# Covering an oily patch on a Rhizobium esterase domain

How do you cover an oily patch that has charges along its rim? That was the problem at this site on an SGNH hydrolase-type esterase domain-containing protein from Rhizobium, where methionines, leucines and a tryptophan lay beside arginines and an aspartate. All structures and outcomes here were computed, not measured in a lab.

The target: MMTVAVNAWTVGPGAIVLLGDSNTEMMRPTAIGGCQIINAGFGGARIADIARRADGLADLTRPAIVHIMIGTNDAMDGVQQGAVDSLAGIVDAFQKRGATVVLWRLPPSGPKAGDLANFRRINDLITNVAKSKGVELESDWAGPITGSDGYAKQGWLIGDDIHLTPNGQAARVARIAALDSSILRQRNVSCAK

The starting binder, an 86-residue minibinder: SIAEDNAKRMARLHVLKNRLKARAEKNPTEHNKRAFISIRDKYNVLKAIIGFMRQSDSPKEKQELGNLITVLAKEGIAEAERLLAQ

Structure prediction before any mutation:
């Protein structure tokens, strides 16, 4: 929270917000494609944990674009009742403040992360919320790094089968840059620089 | 207490924000509008940080956020006073 607050004070409104858990928290870039980044990754967070903070985070950051990738901890710990409503609430909090929202499916996992069916269940939930809210669903980034067994290919996760390697992080940064450029152009708006 | 002092700082910054707003309404130059918007945005960030501090169950986090509010509110007041003098 401290780092997010200091960055929001320094950068001001119109940044690109990355919202999620430890896979977001570990990302290091402070700018992508010439836009300032506010990293709102919270290690260990579930969907409900982010939903509880969402209005405050949206008020704090007032982003041009928010990229939401959350649900890995829900998949590992068990999907909680109300997760759909919680994710929809996160989307609402940022849309209400004028942000373009991009929902992301989860990164591919490995066998140590638990039952793949739980990851698929969360990805279905994310897809359904994106459809019901009419917001963009990012769905092209994970395919090239996912094997035919449904797990991440070698080199994309560290040994815990959950967290992205630097290569995995760089692939996400490249995808964010492409999405941001397209969205800002389509909306004819600027980001915080 | 830190909380009482920060409440006074937030009240002071709120007054300064409203003075910048009134100046921008009476004389709507780009400079005056930007000065108001800058302090309004900083005030809103501080309000959001106070909300997180109140919501926290961690005494350590509350103390850290309280200390951050002190630093940023002092900075915001100084900047608002500088802008009003321009």
């Amino acid at each position: 929270m401290m780092t997010v607050a200091v960055n929001a004070w320094t950068v001001g409104p119109g940044a690109i917000v990355l919202l999620g858990d430890s896979n977001t928290e570990m990302m290091r870039p402070t700018a992508i494609g010439g836009c300032q980044i506010i990293n709102a990754g919270f290690g260990g967070a579930r969907i409900a944990d982010i939903a509880r903070r969402a209005d405050g985070l949206a008020d704090l950051t007032r982003p041009a674009i928010v990229h939401i990738m959350i649900g890995t901890n829900d998949a590992m710990d068990g999907v909680q009742q109300g997760a759909v409503d919680s994710l929809a609430g996160i989307v609402d909090a940022f849309q209400k403040r004028g942000a373009t929202v991009v929902l992301w499916r989860l990164p591919p996992s490995g066998p140590k992360a638990g039952d793949l069916a739980n990851f698929r269940r969360i990805n279905d939930l994310i897809t359904n919320v994106a459809k019901s809210k009419g917001v963009e669903l990012e769905s092209d980034w994970a395919g090239p790094i996912t094997g035919s067994d449904g797990y991440a290919k070698q080199g994309w996760l560290i040994g815990d089968d959950i967290h992205l390697t630097p290569n995995g992080q760089a692939a996400r940064v490249a995808r964010i840059a492409a999405l941001d450029s397209s969205i800002l152009r389509q909306r004819n708006v600027s980001c915080a620089k | 207490s830190i909380a009482e002092d920060n409440a006074k700082r937030m009240a002071r910054l709120h007054v300064l924000k409203n003075r910048l707003k009134a100046r921008a309404e009476k004389n709507p130059t780009e400079h005056n509008k930007r000065a108001f918007i800058s302090i309004r945005d900083k005030y809103n960030v501080l309000k959001a940080i106070i909300g997180f501090m109140r919501q926290s169950d961690s005494p350590k986090e509350k103390q850290e956020l309280g200390n951050l509010i002190t630093v940023l509110a002092k900075e915001g007041i100084a900047e608002a006073e500088r802008l009003l003098a321009q």

The binder met the site with its second and third helices. Its K42, V45, L46, L72 and E75 gathered around the target's W9, while its F52 spanned the target's M1, R53, G56, L57 and L60. At the rim, binder D41 formed a salt bridge with target R62.

## 1. V45I + F52Y

Carrying V45I + F52Y, the binder was predicted to bind less well than the starting design, our first running best. On helix 2, I45 kept the target's W9 but lost L60. Y52 hydrogen-bonded to target R53 and still touched M1, but left G56, L57 and L60. The binder's D41 also lost its salt bridge. One new hydrogen bond apparently could not repay those losses.

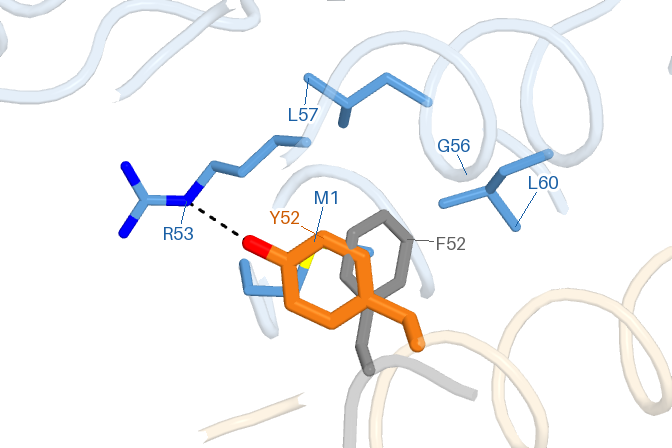
F52Y near target M1, R53 and L60, with the old side chain gray, the new one orange and target residues blue. Each close-up shows one of several predicted models, with close polar atoms joined by dashes; some don't hold up in repeat predictions, and the text doesn't count them.

## 2. L46F + L72W

With L46F + L72W, the binder was expected to bind far less avidly. These leucines, on helices 2 and 3, had both rested against the target's W9. The aromatic replacements did too, and W72 also reached A5 and V6. Across the interface, however, binder A48 and F52 both lost target L60. The added bulk may have tilted the binder.

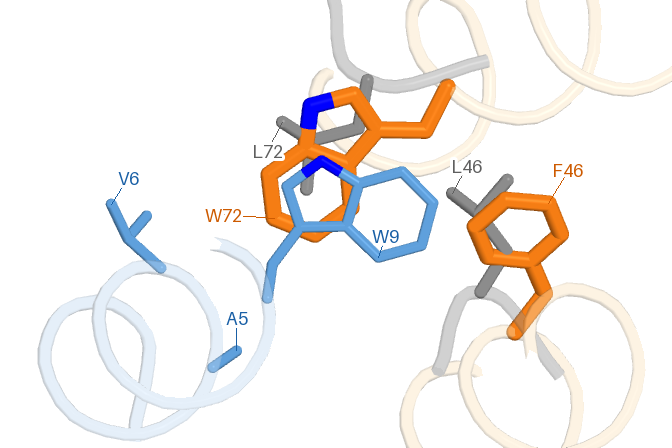
L72W and L46F with target A5, V6 and W9.

## 3. F52D + G76I

Once the binder acquired F52D + G76I, the modelled complex was much less stable, and no reliable binding arrangement emerged. Aspartate put a charge where phenylalanine had covered a largely nonpolar surface. On helix 3, isoleucine added bulk where glycine had only grazed the target's W9. Either could have been responsible.

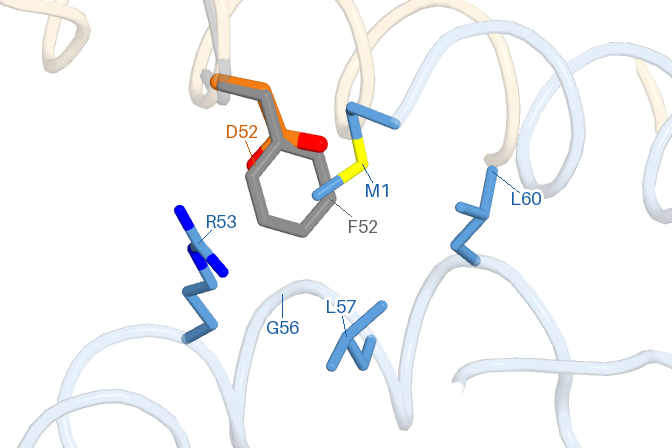
F52D, laid onto the earlier design's pose, with target M1, R53, G56, L57 and L60.

## 4. I49T + R54E

Given I49T + R54E, the binder was predicted to bind better, and this candidate became the running best. Both changes lay on helix 2. I49 had leaned on the target's A5, whereas T49 only brushed A5 and L60. Position 54 made no lasting contact before or after. Meanwhile, binder V45 gained target A8, and A48 gained D59. Perhaps the smaller threonine let the helix settle, or glutamate suited the arginine-bearing rim.

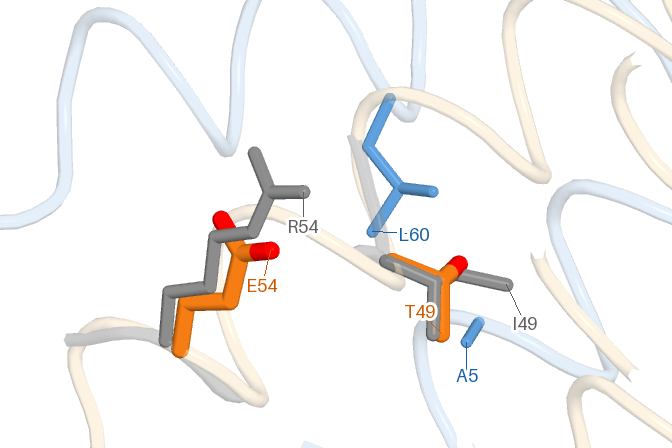
I49T and R54E with target A5 and L60.

## 5. A48F + F52Y

Carrying A48F + F52Y, the binder was severely impaired in predicted binding. On helix 2, F48 reached only what alanine already had, the target's D59 and L60. Y52 again hydrogen-bonded to R53 and touched M1 while giving up G56, L57 and L60. That repetition suggested the hydroxyl drew the ring off the oily surface, though F48 may have added crowding.

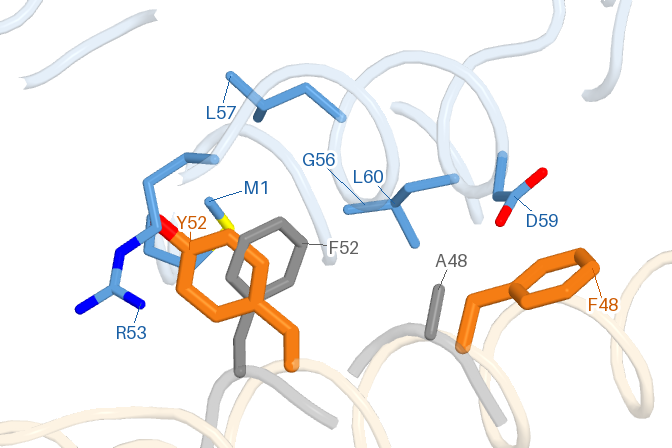
F52Y and A48F with target M1, R53, G56, L57, D59 and L60.

## 6. L46M + F52S

With L46M + F52S, the expected binding was far weaker, and the binder could not be placed with confidence. Methionine remained a nonpolar partner for the target's W9. Serine, though, was small and polar, a poor cover for the surface between M1 and L60. That made it the likelier cause, without clearing methionine.

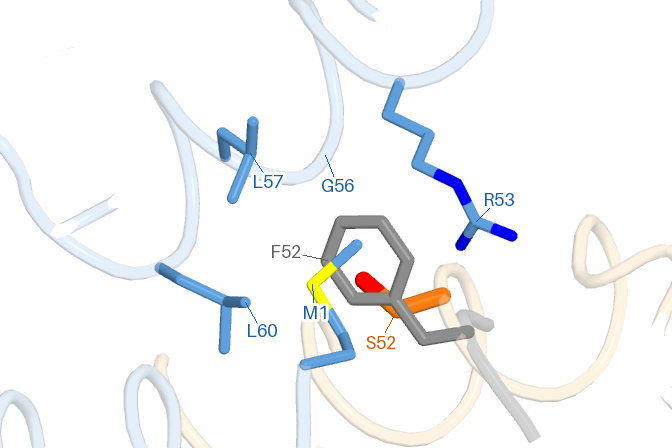
F52S with target M1, R53, G56, L57 and L60.

## 7. V15T + F52L

After the binder acquired V15T + F52L, the computed complex was more stable, and both changes joined I49T + R54E in the running best. Position 15, on helix 1, stayed off the interface. L52 kept the target's M1, G56 and L60 but released R53 and L57. Binder E61 now touched M1 and formed a salt bridge with R53, although E64 lost M2. Leucine plausibly preserved the oily cover while freeing the arginine for a charged partner.

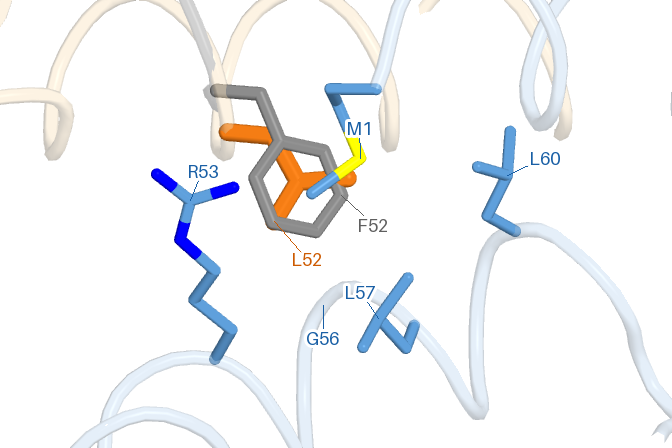
F52L with target M1, R53, G56, L57 and L60.

## 8. L46E + L65G

Given L46E + L65G, the binder was predicted to bind much worse. E46 stayed against the target's W9 and added a hydrogen bond, but brought charge into nonpolar surroundings. On helix 3, G65 surrendered leucine's hold on target M1 and M2, and binder E61 also lost M1. Uncovering the methionines probably hurt, and glycine may have loosened the helix.

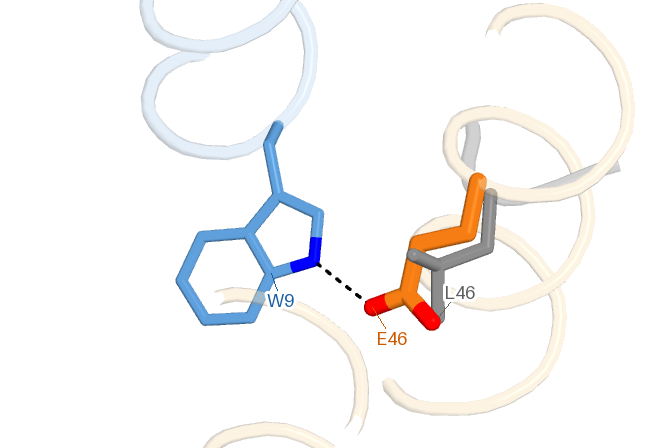
L46E beside target W9.

## 9. V45E + L72W

Carrying V45E + L72W, the binder was greatly impaired in modelled binding and found no convincing position. V45 had nestled among the target's A8, W9 and L60, where a carboxylate would be costly to strip of water. Tryptophan again enlarged position 72, beside W9. The two effects could not be separated.

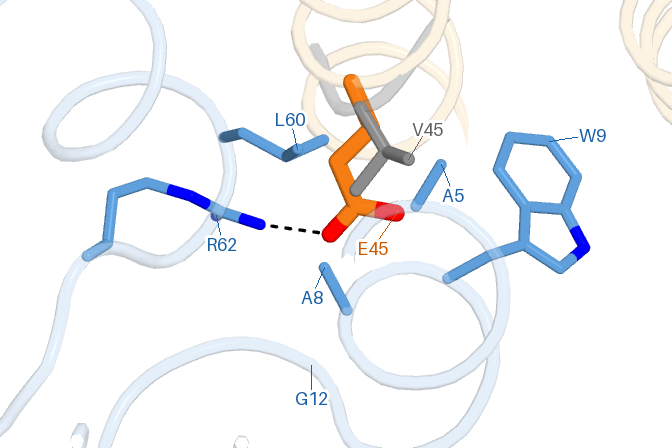
V45E among target A5, A8, W9, G12, L60 and R62.

## 10. N18K + Q63E

With N18K + Q63E, the binder was expected to bind about as before, and the running best stood. These positions, on helices 1 and 3, had no persistent target contact in either form. Adding charges away from the interface seemed to matter little.

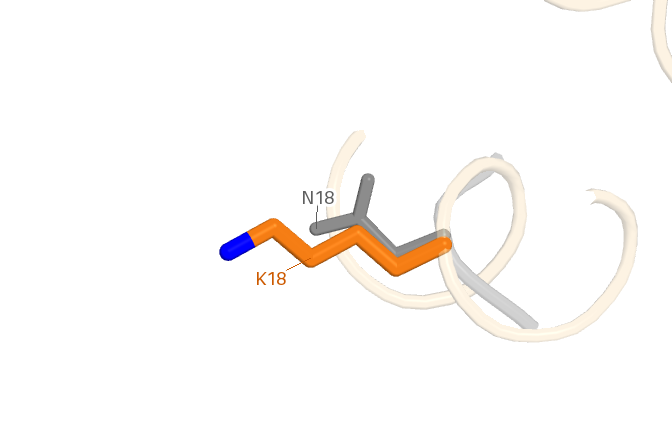
N18K, with no target residue close enough to be drawn.

## 11. Q55H + E61D

Once the binder acquired Q55H + E61D, the predicted complex was less stable. On helix 2, histidine lost glutamine's hydrogen bond to the backbone of target R52. On helix 3, D61 lost both M1 and the salt bridge to R53. Aspartate kept the charge but, one carbon shorter, apparently could not reach.

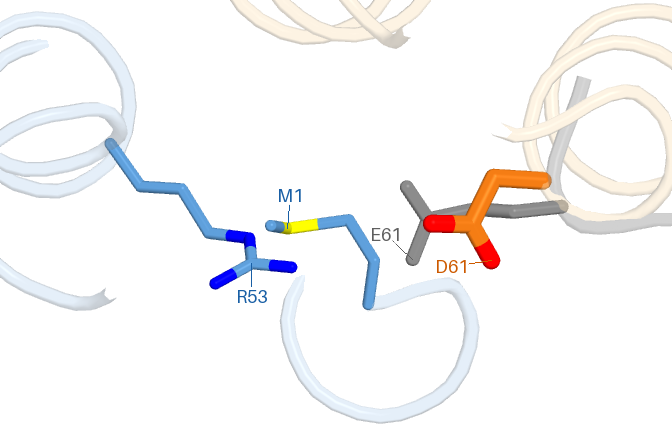
E61D with target M1 and R53.

## 12. L68R + L72E

Given L68R + L72E, the binder was predicted to bind far worse, with no dependable docking arrangement. These helix 3 leucines had covered the target's M2 and V6, and its W9, respectively. Although arginine and glutamate can pair along a helix, they presumably made a poor face for that nonpolar stretch.

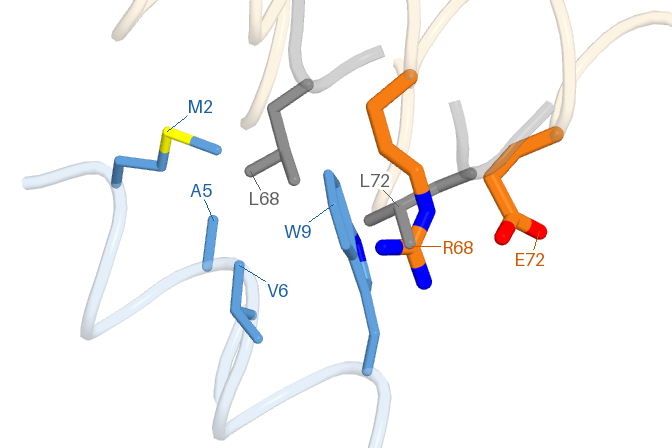
L68R and L72E with target M2, A5, V6 and W9.

## 13. Q55D + E75Q

Carrying Q55D + E75Q, the binder was essentially unchanged in predicted binding, so the running best remained. D55 lost the backbone hydrogen bond to target R52. On helix 3, Q75 lost glutamate's hydrogen bond to W9 and only skimmed it. Binder V45 also slipped off L60. Those hydrogen bonds seemed dispensable, which pointed to E61D as the likelier liability in candidate 11.

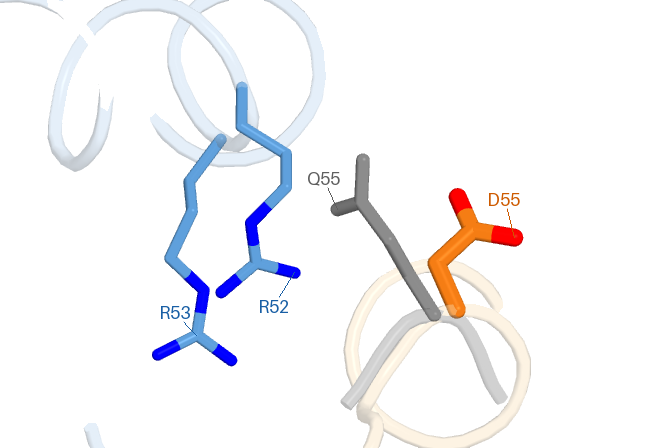
Q55D with target R52 and R53.

## 14. A48H + L68A

With A48H + L68A, the binder was expected to bind less avidly. H48 met the same target residues as alanine, D59 and L60. A68 lost V6 and scarcely reached M2. New contacts from binder T49 to A5 and from E64 to M2 apparently did not replace the leucine's cover.

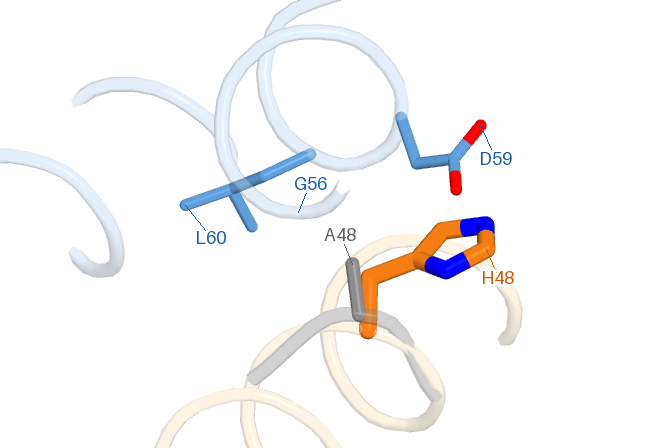
A48H with target G56, D59 and L60.

## 15. L46M + L72S

After the binder acquired L46M + L72S, the modelled complex was much less stable. Both new residues still touched the target's W9, while binder L68 shifted from M2 to A5 and E64 picked up M2. The contacts alone did not explain so large a drop, though serine offered the tryptophan much less nonpolar surface.

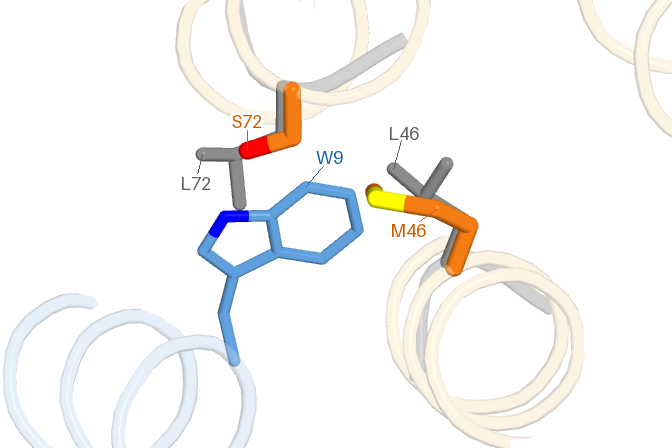
L46M and L72S beside target W9.

## What this target wanted

The overall best was candidate 7, carrying V15T + I49T + F52L + R54E. It had a confidently modelled interface and was predicted to bind far better than the starting design.

Its sequence: SIAEDNAKRMARLHTLKNRLKARAEKNPTEHNKRAFISIRDKYNVLKATIGLMEQSDSPKEKQELGNLITVLAKEGIAEAERLLAQ

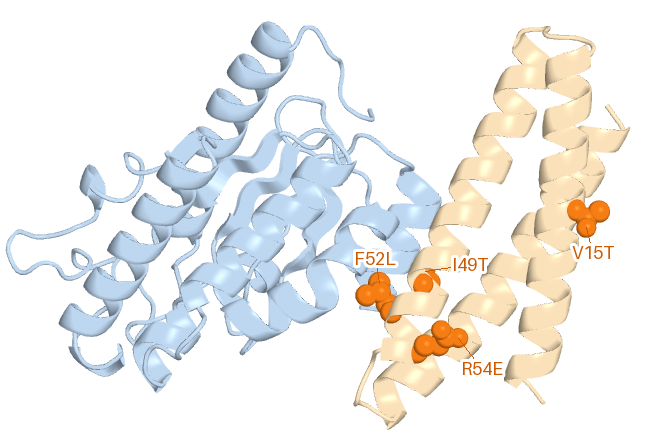
The final complex, with the target pale blue, the binder pale orange and side chains that differ from the start as orange spheres.

Because changes came in pairs, the lessons for single positions remained inferences. The predictions favored a core of moderately sized aliphatic side chains on the binder: V45, L46 and L72 around the target's W9, L65 and L68 over its M1, M2 and V6, and L52 across M1, G56 and L60. They also favored a small alanine at binder position 48, and accommodated threonine at 49.

At the rim, they favored acidic side chains that could reach the target's arginines, with binder E61 meeting R53 and D41 meeting R62. The hydrogen bonds from binder Q55 and E75 appeared to matter less.

The predictions argued against charges in the core, shrinking its leucines, aromatic bulk at binder positions 46, 48 and 72, polar groups at 52, and a shorter acid at 61. They favored keeping the oily patch snugly covered and pairing charges at its edge.